User: What chemical problem does this site pose for a binder?

Advisor: The target, a bacterial TfoX N-terminal domain-containing protein, presents aromatic and methionine side chains among loops rich in lysine and arginine. A binder has to cover greasy surface while accommodating positive charge nearby.

User: Here are the sequences.

Target: MIINREKNEILYNSLISKLPEIERKGKANPYTSLNGHMFSFLDKEGKLGIRMSEDDKAAFENKYNSPPFIQYNAVMRGYVTVPQELLENTSELLPYIKKSIVFIKSLKPKPTSKKK

Starting 94-residue minibinder: DAVVDAIEDNLIIALIQLGLLPDAVEAIDEEEIVNNAEVGQTVTSPDVDGNEKTLTISAKKKGKDEFDIKVQAGKKTASFELKGADDTVIYLNN

Backbone model:
């Protein structure tokens, strides 16, 4: 299956629009964050990574047989790679990103300097 | 602001290339780089193993929309040159 960055960015924006108080940031590297913790990242090829707790990551990887989320030759710790089929199914993906937000909210907030 | 966005995008890349999660981009004030480049910034980010690392951001304004920006984490550095919003060259040093 050929990954399409333009299509996947539209799908990603649609997903994020369904999350209250979350705004998409970034231009070439779209991402989301909360309390100074990044939790989703769309790469320039259109692959979506979502940060999860270790337990949720293990369950996700087992269910979808997903590979590590690798960017610029580095594995991004705590991120799962969202399979293309799931990215194209927003209603099925939405619970996973909501679990990610719950996990991020459990972390100690970090300082931010960006204005919204 | 296209220049501020380009700085952010390239800081994300630089952080990842240094073996850090890019969360630190949230603590870096890219508008301050554009408006007052020579004031350095010190922030933290976790590395890929989860260890918090301190890093410094330094920059020099070379002209309108032209900046040299360096990210240093211990002995490792990544730097990039911005020549307008769409023209960037990245250098990775160890």

How are replacements in the binder judged?

Advisor: Each variant is compared with the template, the best design so far. All structures and binding outcomes here are computer predictions, not measurements.

User: What does P22V do? This loop proline rests against target Met38 and Met76.

Advisor: It is predicted to weaken binding. Valine reaches both methionines, but binder Leu21 loses Met76. Proline's rigidity may help position its neighbour.

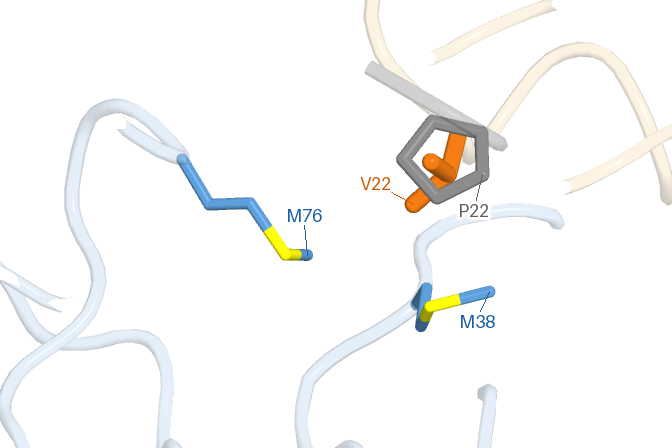
P22V beside target Met38 and Met76, with the old side chain gray, the new one orange and target residues blue. Throughout, dashed lines are the polar contacts of just the one model drawn; a bond that most other predictions lack is treated as absent in the text.

User: And L21R, replacing that leucine against target Met76?

Advisor: It is predicted to be tolerated. Arginine hydrogen-bonds to the backbone of target Arg77, perhaps offsetting the lost hydrophobic contact and the like charge of nearby target Arg51.

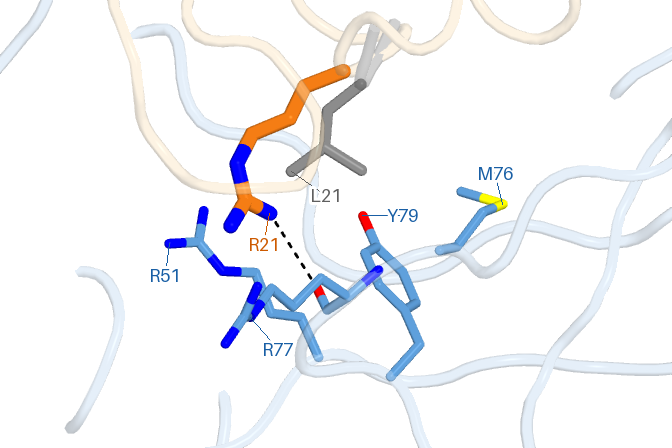
L21R with target Arg51, Met76, Arg77 and Tyr79.

User: Binder Glu52, on a strand, forms a salt bridge with target Lys110. What about E52W?

Advisor: Predicted affinity holds about level. Tryptophan lies against that lysine, so nonpolar contact may substitute for the charge pair.

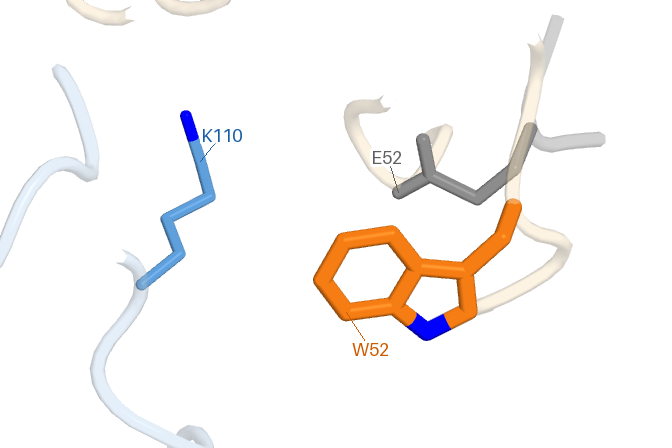
E52W beside target Lys110.

User: In the binder's first helix, Ile16 nestles against target Phe41, Gln71 and Tyr72. How does I16S fare?

Advisor: It comes out behind in the prediction. Serine keeps no lasting hold on the target, probably being too small and polar for this aromatic patch.

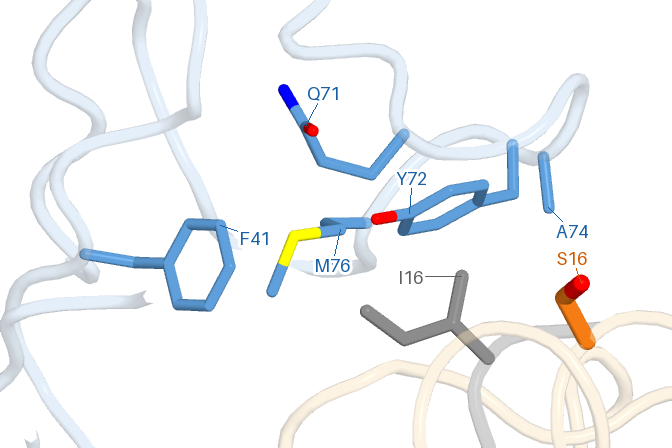
I16S with target Phe41, Gln71, Tyr72, Ala74 and Met76.

User: What about D49K, where a loop aspartate only grazes target Arg77?

Advisor: It is predicted to boost binding and becomes the template. The backbone of binder Lys49 hydrogen-bonds to Arg77, while binder Glu8 switches its salt bridge from target Lys114 to Lys116. Adding positive charge beside arginine is not obviously helpful, so the gain may reflect a repositioned loop.

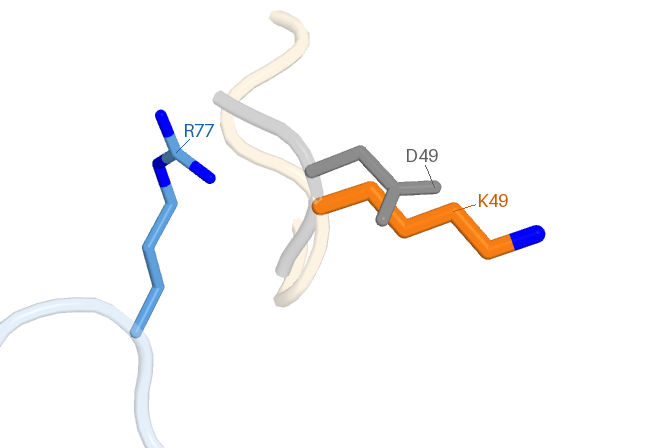
D49K beside target Arg77.

User: Next door, binder Val48 brushes target Ala74, Val75 and Arg77. What does V48Q do?

Advisor: Predicted affinity rises, and this variant, which keeps Lys49, is the new template. Glutamine's side chain hydrogen-bonds to the backbone of target Val75, and its own backbone takes over the bond to Arg77 from Lys49. An amide probably suits this exposed backbone better than valine's methyl groups.

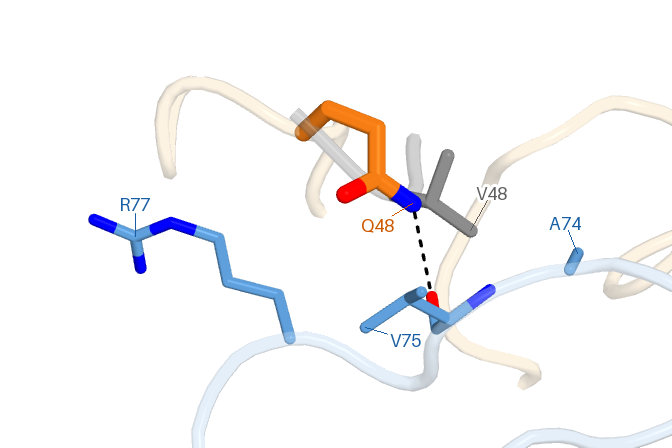
V48Q with target Ala74, Val75 and Arg77.

User: Binder Leu21 now contacts target Met76 and Tyr79. What happens with L21E?

Advisor: It is predicted to be severely damaging. Glutamate only skims target Arg77 and Lys110, and binder Pro22 loses Met76 too. Unlike arginine earlier, it seems to offer no bond in exchange for leucine's contacts.

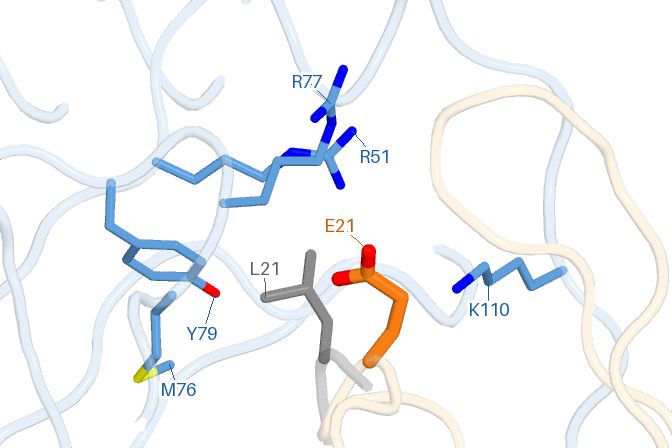
L21E with target Arg51, Met76, Arg77, Tyr79 and Lys110.

User: And E81K, at a strand position with no persistent target contact?

Advisor: The prediction is essentially unchanged. Lysine also stays clear of the target, which probably explains why reversing the charge matters little.

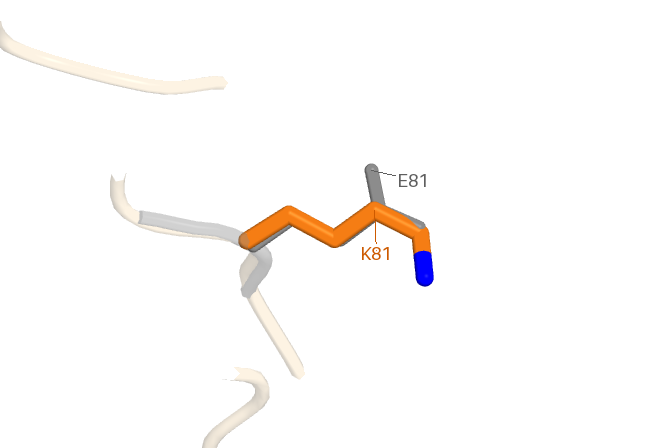
E81K, with no target residue close enough to draw.

User: Gln17, in the binder's first helix, lightly touches target Tyr72. How does Q17F do?

Advisor: Predicted affinity falls sharply. Phenylalanine settles against Tyr72, but binder Glu8, Val25 and Glu30 lose their bonds to target Lys116. The added contact may shift the binder at a cost elsewhere.

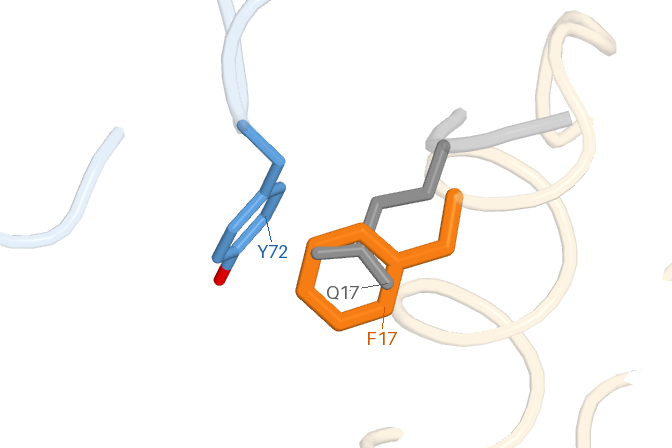
Q17F beside target Tyr72.

User: What about L21Q, putting a neutral amide where leucine meets target Met76 and Tyr79?

Advisor: It is predicted to diminish binding greatly. Glutamine merely brushes target Arg77. Since glutamate fares similarly, the likely problem is uncompensated loss of hydrophobic contact more than negative charge.

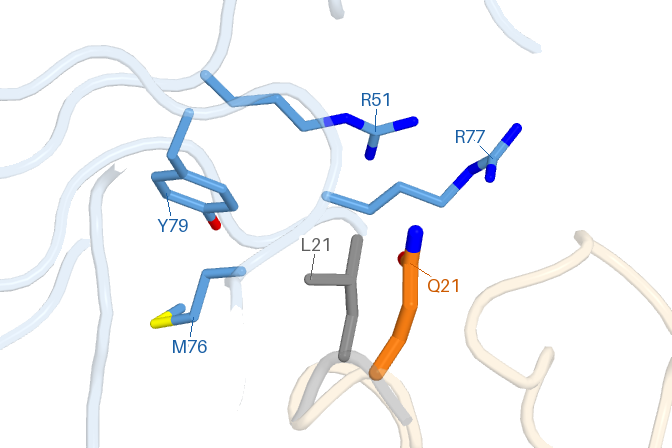
L21Q with target Arg51, Met76, Arg77 and Tyr79.

User: And Q17K, again replacing the glutamine at the edge of target Tyr72?

Advisor: This variant comes out behind in the prediction, though less so than phenylalanine. Lysine also leans on Tyr72, and binder Val25 and Glu30 again let go of target Lys116. Closer contact here apparently does not repay those losses.

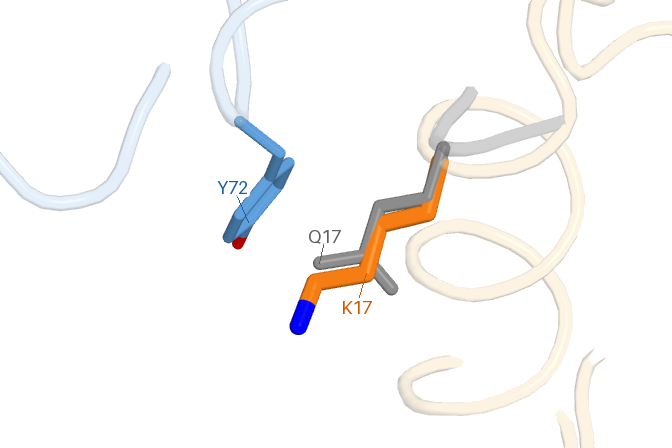
Q17K beside target Tyr72.

User: Pro46, in the binder's first strand, has only marginal contact with target Lys110. What does P46E do?

Advisor: It is predicted to weaken binding. Glutamate forms salt bridges with target Arg77 and Lys110, but binder Leu21 loses target Met76, and bonds to target Lys116 disappear. Exposed charge pairs may be worth less than the fit proline supports.

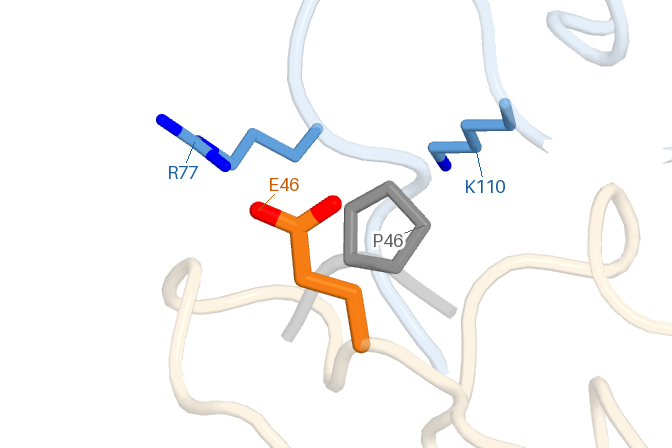
P46E with target Arg77 and Lys110.

User: Its neighbour Ser45 also just skirts target Lys110. How about S45A?

Advisor: Predicted affinity drops steeply. Alanine makes no stable target contact, and Leu21 slips from target Met76 to Arg77. Serine's own contacts don't explain so large an effect; its hydroxyl might support the binder's local structure.

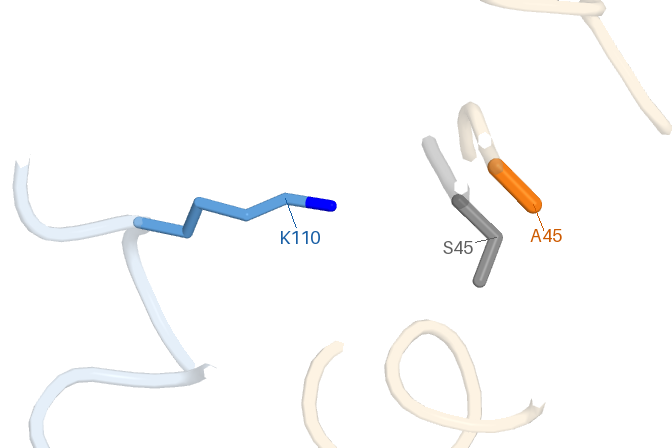
S45A near target Lys110.

User: Binder Thr44 hydrogen-bonds through its backbone to target Lys110. What happens with T44S?

Advisor: It is predicted to be tolerated. Serine keeps that bond, which presumably needs no methyl group. Bonds to target Lys116 vanish here too, so their loss alone is a doubtful explanation for the earlier declines.

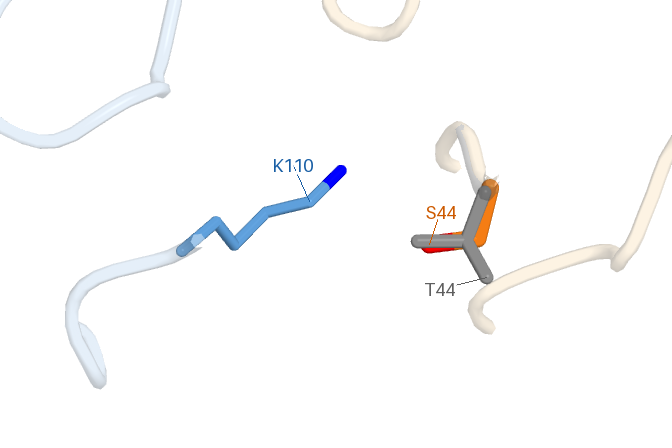
T44S beside target Lys110.

User: And V89T, in the binder's last strand, away from any regular target contact?

Advisor: Predicted binding stays much the same. Threonine likewise leaves the target alone, and its similar branched shape probably suits the strand.

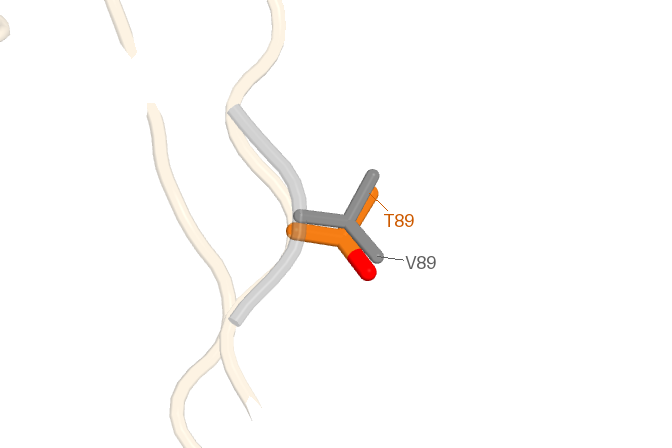
V89T, with no target residue within drawing range.

User: What does I16K do to the isoleucine against target Phe41, Gln71 and Tyr72?

Advisor: It is predicted to be highly damaging. Lysine retains only Tyr72. Together with serine, this suggests the patch needs nonpolar bulk, which a flexible, charged chain supplies poorly.

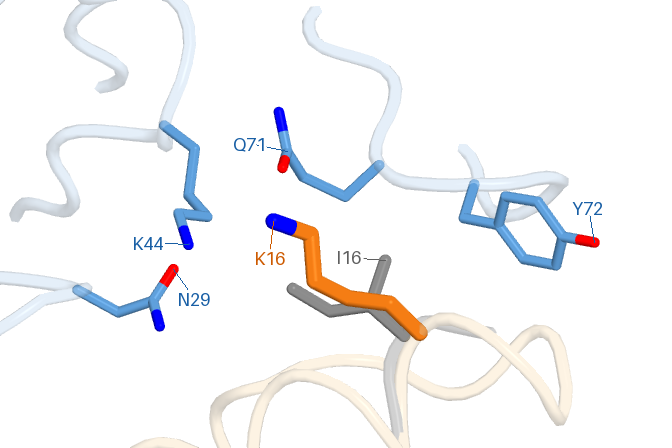
I16K with target Asn29, Lys44, Gln71 and Tyr72, the old binder superimposed on the new pose.

User: Which design is best overall?

Advisor: The one carrying D49K and V48Q. It comes out far ahead of the start in the prediction, with a confidently modelled interface.

Its sequence: DAVVDAIEDNLIIALIQLGLLPDAVEAIDEEEIVNNAEVGQTVTSPDQKGNEKTLTISAKKKGKDEFDIKVQAGKKTASFELKGADDTVIYLNN

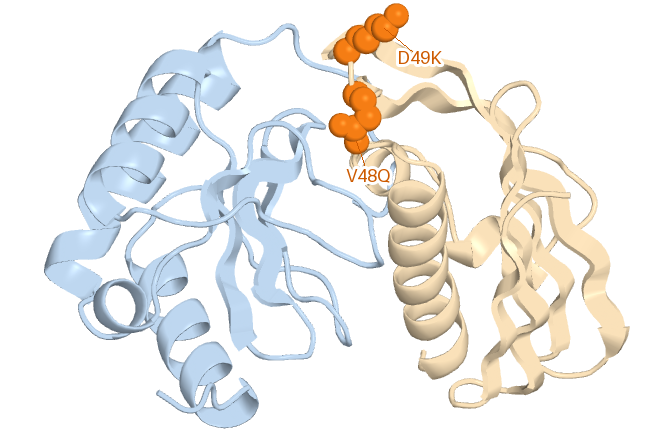
The final complex, with the target pale blue, the binder pale orange and side chains that differ from the start as orange spheres.

User: So what does this target want from a binder?

Advisor: The predictions favor a hydrophobic centre: binder Ile16 against target Phe41 and Tyr72, Leu21 against Met76 and Tyr79, and Pro22 against Met38 and Met76. At the rim, they favor Gln48 bonding to the target backbone, with lysine over aspartate at binder position 49.

In the model, binder Ile12 and Ile13 extend the hydrophobic patch, while Glu8, Asp23, Glu26, Glu30 and Glu31 pair with target lysines and Arg51, though no variant tests these directly. Binder positions 44, 52, 81 and 89 accept the replacements tried.

The predictions favor keeping binder Gln17, Ser45 and Pro46 despite their faint contacts. They argue against serine or lysine at 16, valine at 22, and glutamate or glutamine at 21, where arginine is tolerated on the starting design. They also caution against adding an aromatic contact or salt bridge at the expense of the existing fit.